The binder covered a largely helical surface of a conjugal transfer protein from an unclassified Methanosphaera, where hydrophobic side chains lay among acidic and basic ones, flanked by short loops. The binder was a nanobody of 122 residues, and each chain is numbered sequentially here, without an antibody scheme. All structures and binding outcomes were computed predictions, and none was measured experimentally.

Target sequence: MNSDIINTLFSNIDKIHTTQMGIGRIKRNLKLDLDDGDVVDYCIKRISEYDEVVLKGKNYYIHVDDMIFTVNKNSFTIITAHLK

Starting nanobody: QVQLVESGGGVVQAGGSLRLSCAASGSTSNILIRAWYRQAPGNVRRLVAAINSESGKTNYEDSVRGRFTISRDNAENTVSLQMNSLKPEDTAIYYCNVLWLNRALHRGKYSWGQGTQVTVSS

Folding the sequences together gives this model.
């Protein structure tokens, strides 16, 4: 586990957020049946339970169980999430 | 809205042990992660160990794995860091930290302790 990558991500966890379009994408891709605000809360909680964090290119890829969250490394915007 | 009170820092000889403790008070029901960070002079603050409040899953910086143990007591709202086999390189200010979820804002938030000095002499 690369502690520099983890340290940077979690030092900025208060910036982790997504857009309205991101909420829709995440709900579809993860098959979530949640209100929009609950989607963001869900993502933050799941990211906090990470198994692995990889920084590649412009994004963090946060692996949690069968999910991968993609977070932009500069804005900390959750771009998308997917099931493996 | 979460206040943190740290204890247990000090000066110790290399090879020795210290136990840090941190008590949380206030709005503690949405705490997601309890953690210890450290900052050595001239360096950035870095994660040392973290524990998920609900699952108890832990994560450690590679340099402390096997030597440090993070533990939590949800009933007492405390987190501890048992530091064994201390090295001079572990000298730093250690900060208690919690990540909590503000559900009204839909944002993760941090609360930080004041920091406690750990000095490991050779």
């Amino acid at each position: 586990m690369n502690s520099d990558i983890i340290n940077t991500l979690f030092s900025n966890i208060d910036k982790i957020h997504t857009t309205q379009m991101g909420i829709g994408r995440i709900k579809r891709n993860l098959k979530l049946d949640l209100d929009d605000g609950d989607v963001v809360d869900y993502c933050i909680k799941r990211i906090s339970e990470y198994d692995e964090v990889v920084l590649k290119g412009k994004n963090y890829y946060i692996h949690v169980d069968d999910m991968i969250f993609t977070v932009n490394k500069n804005s900390f915007t959750i771009i998308t999430a997917h099931l493996k | 809205q979460v206040q943190l009170v740290e204890s247990g820092g000090g000066v110790v000889q290399a090879g020795g042990s210290l136990r840090l403790s941190c008590a949380a008070s206030g709005s503690t029901s949405n705490i997601l992660i309890r953690a210890w960070y450290r900052q050595a002079p001239g360096n950035v603050r870095r994660l040392v160990a973290a524990i998920n409040s609900e699952s108890g899953k832990t994560n450690y910086e590679d340099s402390v794995r096997g030597r440090f143990t993070i533990s939590r007591d949800n009933a007492e709202n405390t987190v501890s860091l048992q530091m064994n086999s201390l090295k001079p390189e572990d000298t730093a200010i250690y900060y208690c930290n919690v990540l909590w979820l503000n559900r009204a804002l839909h944002r993760g938030k941090y609360s930080w302790g004041q920091g406690t000095q750990v000095t490991v002499s050779s």

The first round made the replacement R107D in CDR3, where the arginine had rested against target H17. R107D made predicted binding weaker. The aspartate found no lasting partner, and its charge may have been unwelcome near target D14.

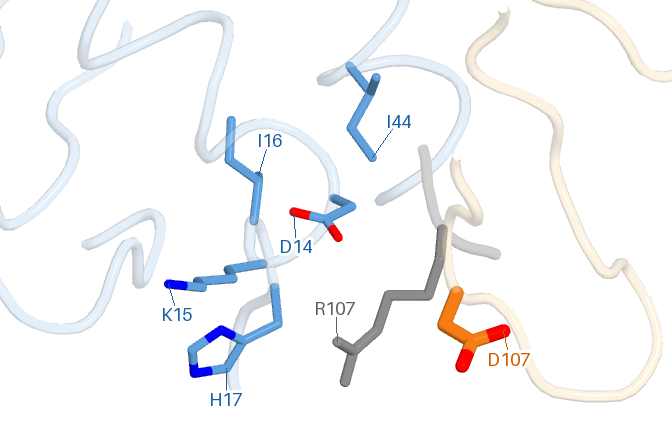
R107D beside target D14 and H17, with the old side chain gray, the new one orange and target residues blue. Dashes in these pictures mark polar contacts in a single prediction; the text follows the consensus of the predictions, so the two can differ.

In CDR2, K57F replaced a lysine that formed a salt bridge with target D51 and hydrogen bonds with the backbone of target E49 and Y50. With this replacement, the nanobody was predicted to bind about as before, and the starting design remained the current lead. Phenylalanine only grazed Y50, suggesting that the lysine's polar contacts contributed little net stability.

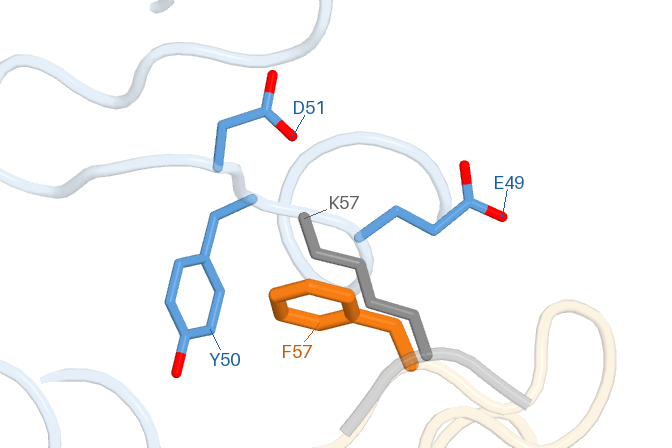
K57F beside target E49, Y50 and D51.

The next round changed the same lysine through K57R and added T58I, at a position without a stable target contact. Binding was expected to be stronger than the current lead's, and both replacements were carried forward. R57 retained the bridge to target D51 and the bond to the Y50 backbone, while I58 found no partner. These contacts did not explain the gain.

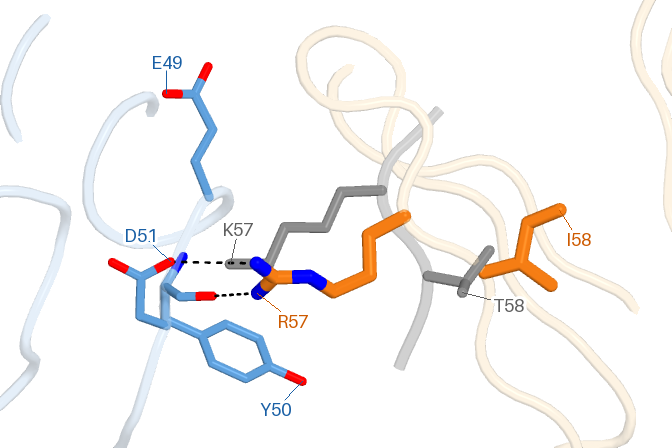
K57R and T58I near target E49, Y50 and D51.

N52Y and L101I followed together. Binder N52 had bonded to the backbone of target S48 and touched E49, while L101 in CDR3 lay against target D41 and I44. The modelled interface was far less stable, and the pair was dropped. No reliable binding arrangement emerged, so the effects of tyrosine's bulk and isoleucine's branching could not be told apart.

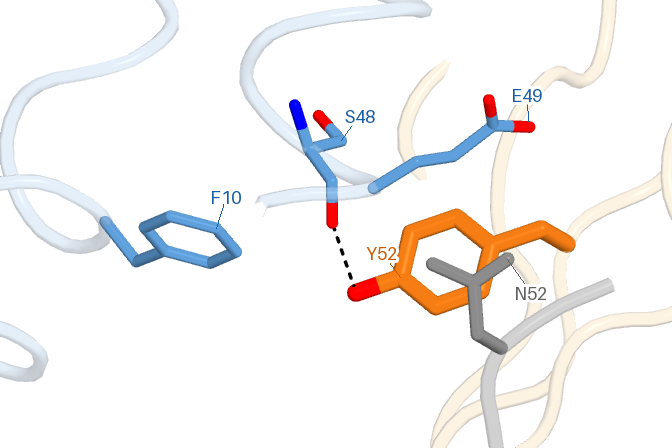
N52Y with target F10, S48 and E49.

L101F alone then enlarged the leucine lying against target D41 and I44. It likely made the nanobody a tighter binder, and it joined the current lead. The ring kept both contacts and reached target V40, plausibly covering more of the helix's hydrophobic face. Elsewhere, binder L32 gained contact with target I44, and binder Y37 bonded to the backbone of target F10.

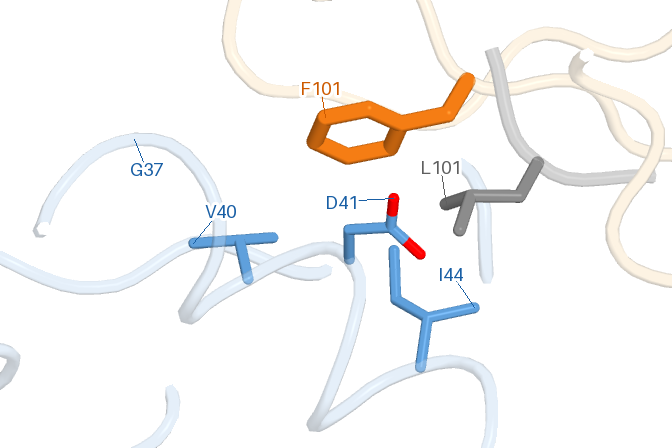
L101F with target G37, V40, D41 and I44.

N52R replaced an asparagine that now bonded to target S48 and the K45 backbone, besides touching E49. Its predicted effect on binding was negative, so N52 stayed. Arginine reached target E49 and Y50, and the recently gained contacts of binder L32 and Y37 disappeared, suggesting that the longer side chain altered how the nanobody sat.

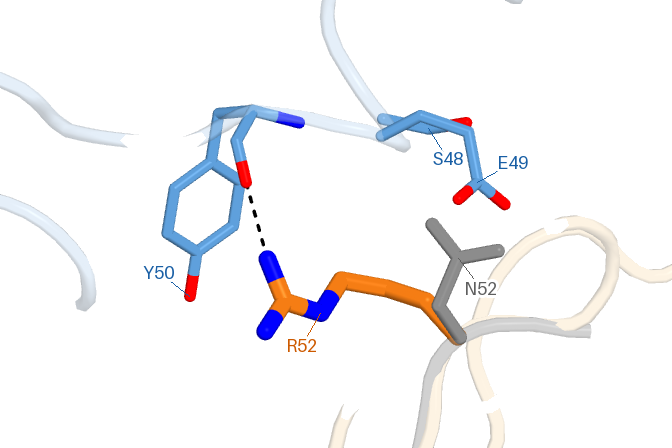
N52R near target S48, E49 and Y50, with the old binder laid onto the new pose.

S55T was paired with Y110L. Binder S55 had bonded to target E49, while Y110 in CDR3 bonded to the target backbone from F10 to I13 and touched S11 and D14. The pair made computed binding weaker and was set aside. T55 preserved its hydrogen bond, whereas L110 retained only contact with D14. The loss at position 110 may have mattered, but neither replacement was tested alone.

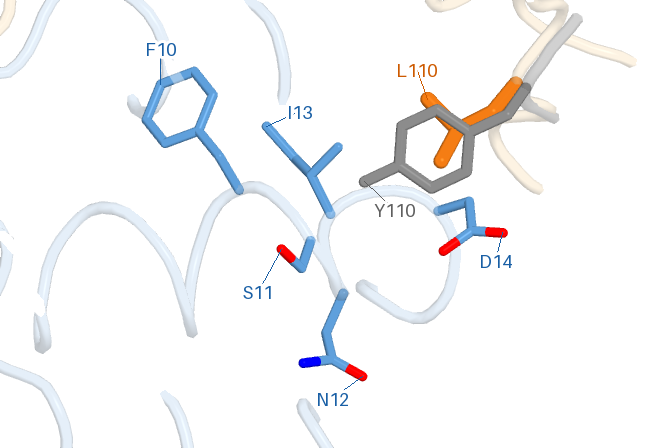
Y110L beside target residues F10 to D14.

Y110K next replaced the same backbone-bonded tyrosine. With lysine in place, the nanobody was predicted to bind much as before, and the current lead stood. K110 bonded to the backbone of target F10 and S11 and lay against D14, so a flexible hydrogen-bond donor apparently could substitute for the ring.

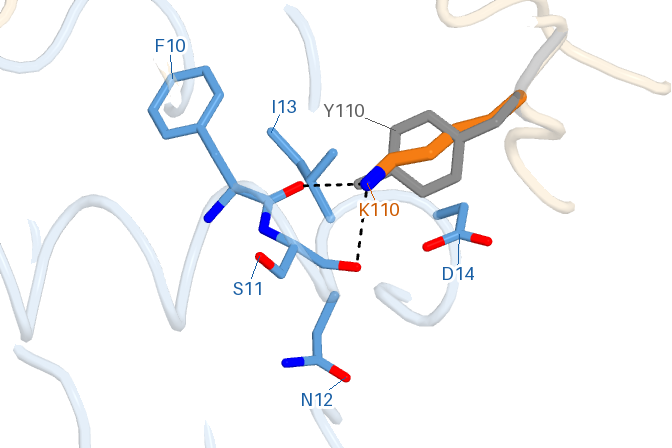
Y110K beside target residues F10 to D14.

L99I and Y110F reshaped a CDR3 leucine touching target I13 and D14 and removed the tyrosine's hydroxyl. Expected binding was on par with that of the current lead, which was retained. I99 still touched I13, and F110 lay against target S11, I13 and D14 without hydrogen bonds. Those bonds therefore seemed dispensable when packing remained.

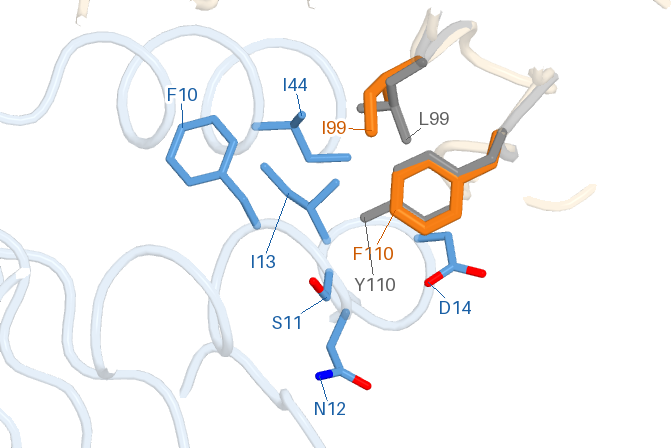
L99I and Y110F with target S11, I13, D14 and I44.

L99G and Y110T put smaller residues at the same positions facing target F10 to D14. The resulting interface was predicted to be much less stable, and neither was kept. Glycine made no lasting contact, threonine touched only I13, and binder Y37 and L47 lost their contacts with target F10. Shrinking both side chains probably left this hydrophobic patch poorly covered.

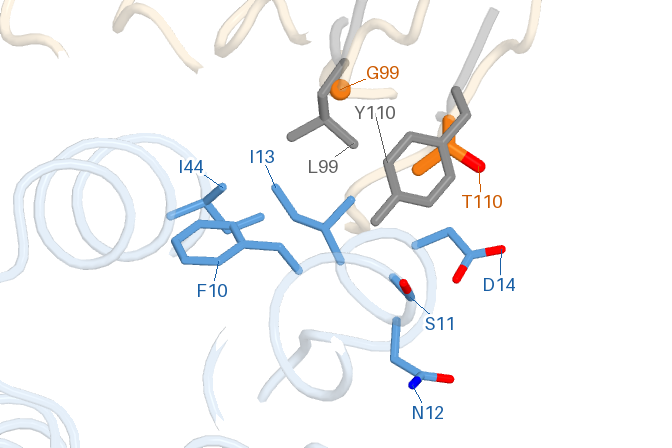
L99G and Y110T with target F10, I13, D14 and I44.

Back in CDR2, N59D replaced an asparagine that bonded to the backbone of target S48 and leaned on Y50. It likely made the nanobody a looser binder and was discarded. D59 contacted target M1 and Y50 but lost the backbone bond, and binder R57 lost its bridge to target D51. Aspartate's side chain cannot donate a hydrogen bond to a backbone carbonyl, and its charge may also have suited this acidic edge poorly.

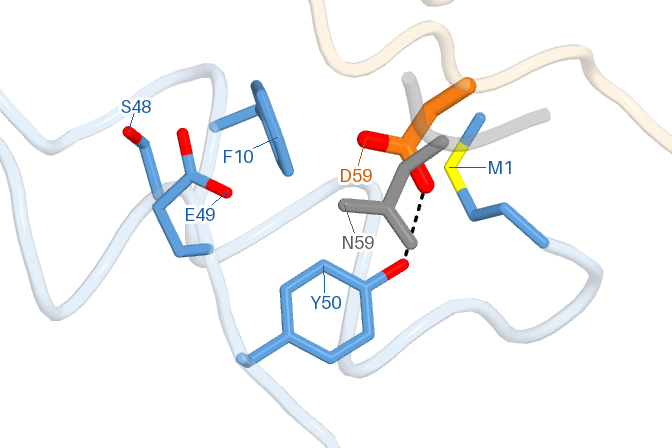
N59D with target M1, S48, E49 and Y50.

R57K reverted an arginine that by now engaged target E49 and bridged to D51 and D65. The computed effect was neutral, and R57 remained. Lysine kept E49 and D51 and bonded to the Y50 backbone, but lost D65. That bridge thus seemed to add little, casting doubt on arginine as the source of the earlier gain from K57R and T58I.

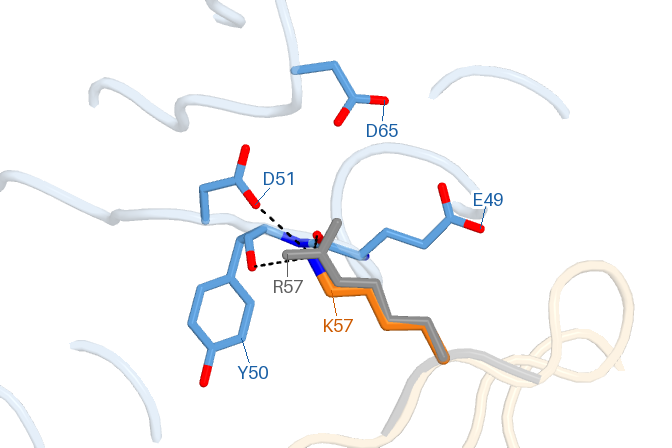
R57K with target E49, Y50, D51 and D65.

I33F and Y110N changed a CDR1 isoleucine touching target S48 and the tyrosine lying along target F10 to D14. Together they made predicted binding stronger, and both entered the current lead. F33 kept S48 and extended to target F10 and I13, while N110 merely brushed D14. The new ring may have taken over coverage of the hydrophobic patch, although its contribution was not isolated.

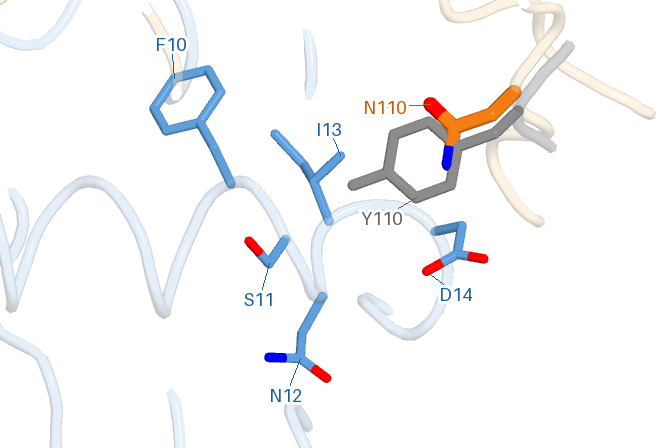
Y110N beside target residues F10 to D14.

F101R and G108W replaced the ring on target V40, D41 and I44 and a CDR3 glycine that skimmed target D14 and I44. With both in place, the nanobody was predicted to bind far more loosely, so the current lead stood. R101 formed a salt bridge with D41, and W108 contacted target D41, I44 and K45, but binder L47, N52 and N59 each lost contacts. Lost hydrophobic packing, crowding by tryptophan, or both could have been responsible.

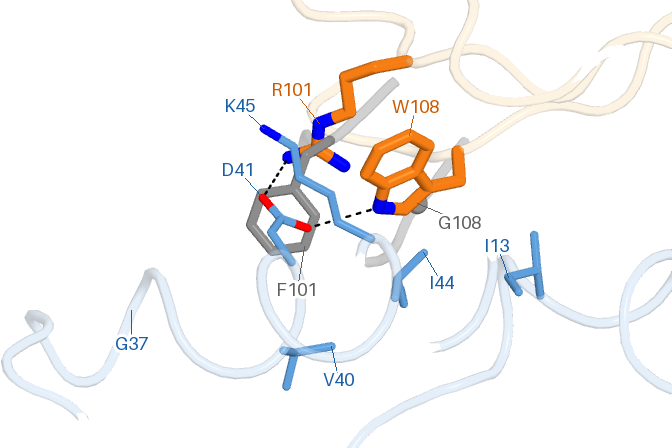
F101R and G108W with target V40, D41, I44 and K45.

E54K came with N59I. Binder E54 had formed salt bridges with target K45 and R46, while N59 bonded to the backbone of target S48 and Y50. Binding was expected to be far weaker than the current lead's, and the pair was rejected. K54 had no stable partner, and I59 lay against target F10 and Y50 without hydrogen bonds. Charge reversal beside basic residues may have compounded the loss of backbone bonding.

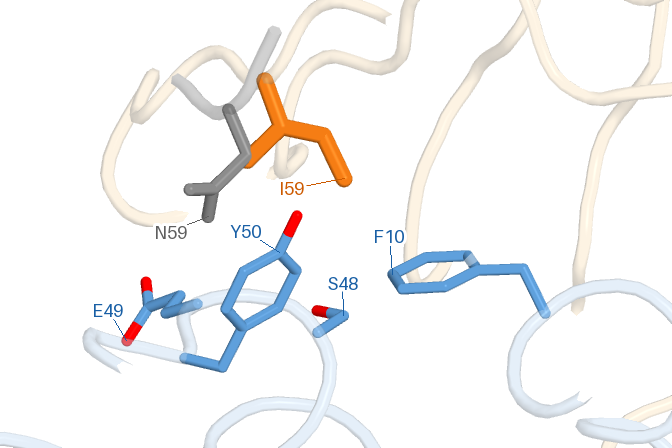
N59I with target F10, S48, E49 and Y50.

N52K and E54R then replaced the asparagine bonded to target K45 and S48 and the glutamate bridging to target K45 and R46. The modelled interface was less stable, and neither was retained. The nanobody shifted, with K52 reaching target E49 and Y50. R54 bonded to E49 through a backbone contact but lay near target R46, plausibly turning attraction into repulsion.

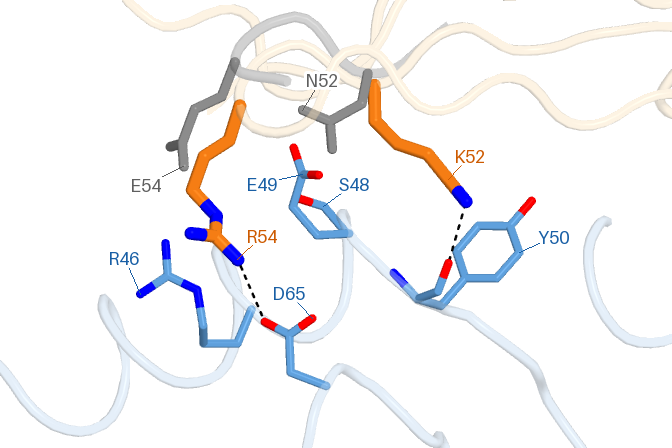
N52K and E54R near target R46, E49 and Y50, with the old binder laid onto the new pose.

N52K was also combined with F101L, changing that asparagine along with the ring on target V40, D41 and I44. The pair likely left binding neither tighter nor looser, and it was not adopted. The nanobody again shifted, K52 engaged target E49 and Y50, and L101 lacked the contact with V40. The contacts did not explain this tolerance, though the advantage of F101 may have depended on how the nanobody sat.

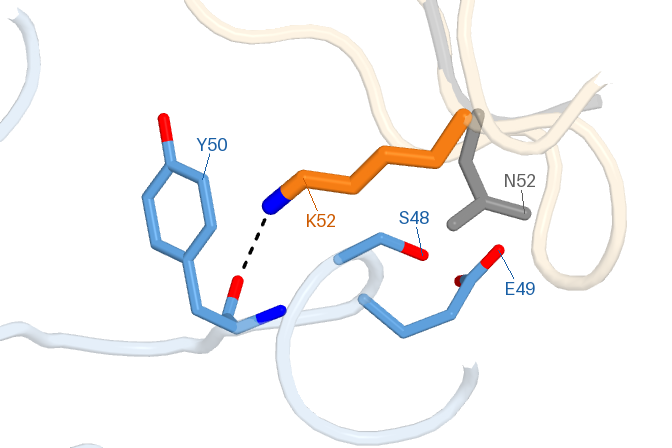
N52K near target S48, E49 and Y50, with the old binder laid onto the new pose.

F101H put a smaller, polar ring in place of the one covering target V40, D41 and I44. Its predicted effect on binding was negative. Histidine bonded to D41 but lost V40 and I44, suggesting that a hydrogen bond was poor compensation for hydrophobic contact here.

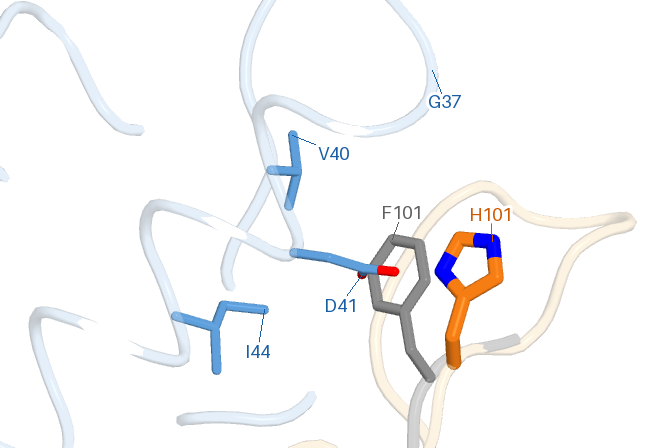
F101H with target G37, V40, D41 and I44.

The best design overall carried I33F, K57R, T58I, L101F and Y110N. It was predicted to bind far better than the starting nanobody, with a confidently modelled interface.

Final nanobody: QVQLVESGGGVVQAGGSLRLSCAASGSTSNILFRAWYRQAPGNVRRLVAAINSESGRINYEDSVRGRFTISRDNAENTVSLQMNSLKPEDTAIYYCNVLWFNRALHRGKNSWGQGTQVTVSS

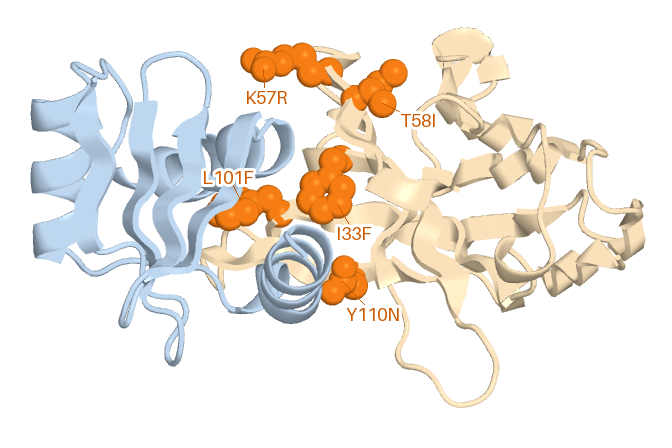
The final complex, with the target pale blue, the binder pale orange and side chains that differ from the start as orange spheres.

Taken together, the predictions favored hydrophobic coverage of the target's helices, with binder F33 against target F10 and I13, L99 against I13, and F101 across V40 and I44. Around this core they favored complementary polar groups, namely an acid at binder position 54 facing target K45 and R46, and small neutral hydrogen-bond donors at 52 and 59, although K52 was tolerated alongside L101. Arginine was preferred to aspartate at 107. Binder R46, L47 and R103 also contacted the target but were never varied. Position 57 was permissive, and 110 accepted several chemistries, depending on the accompanying replacement. The predictions disfavored aspartate at 59, arginine at 52 and histidine at 101, and, on the evidence of paired replacements only, a positive charge at 54, arginine at 101 with tryptophan at 108, tyrosine at 52 with isoleucine at 101, and shrinking 99 and 110 together.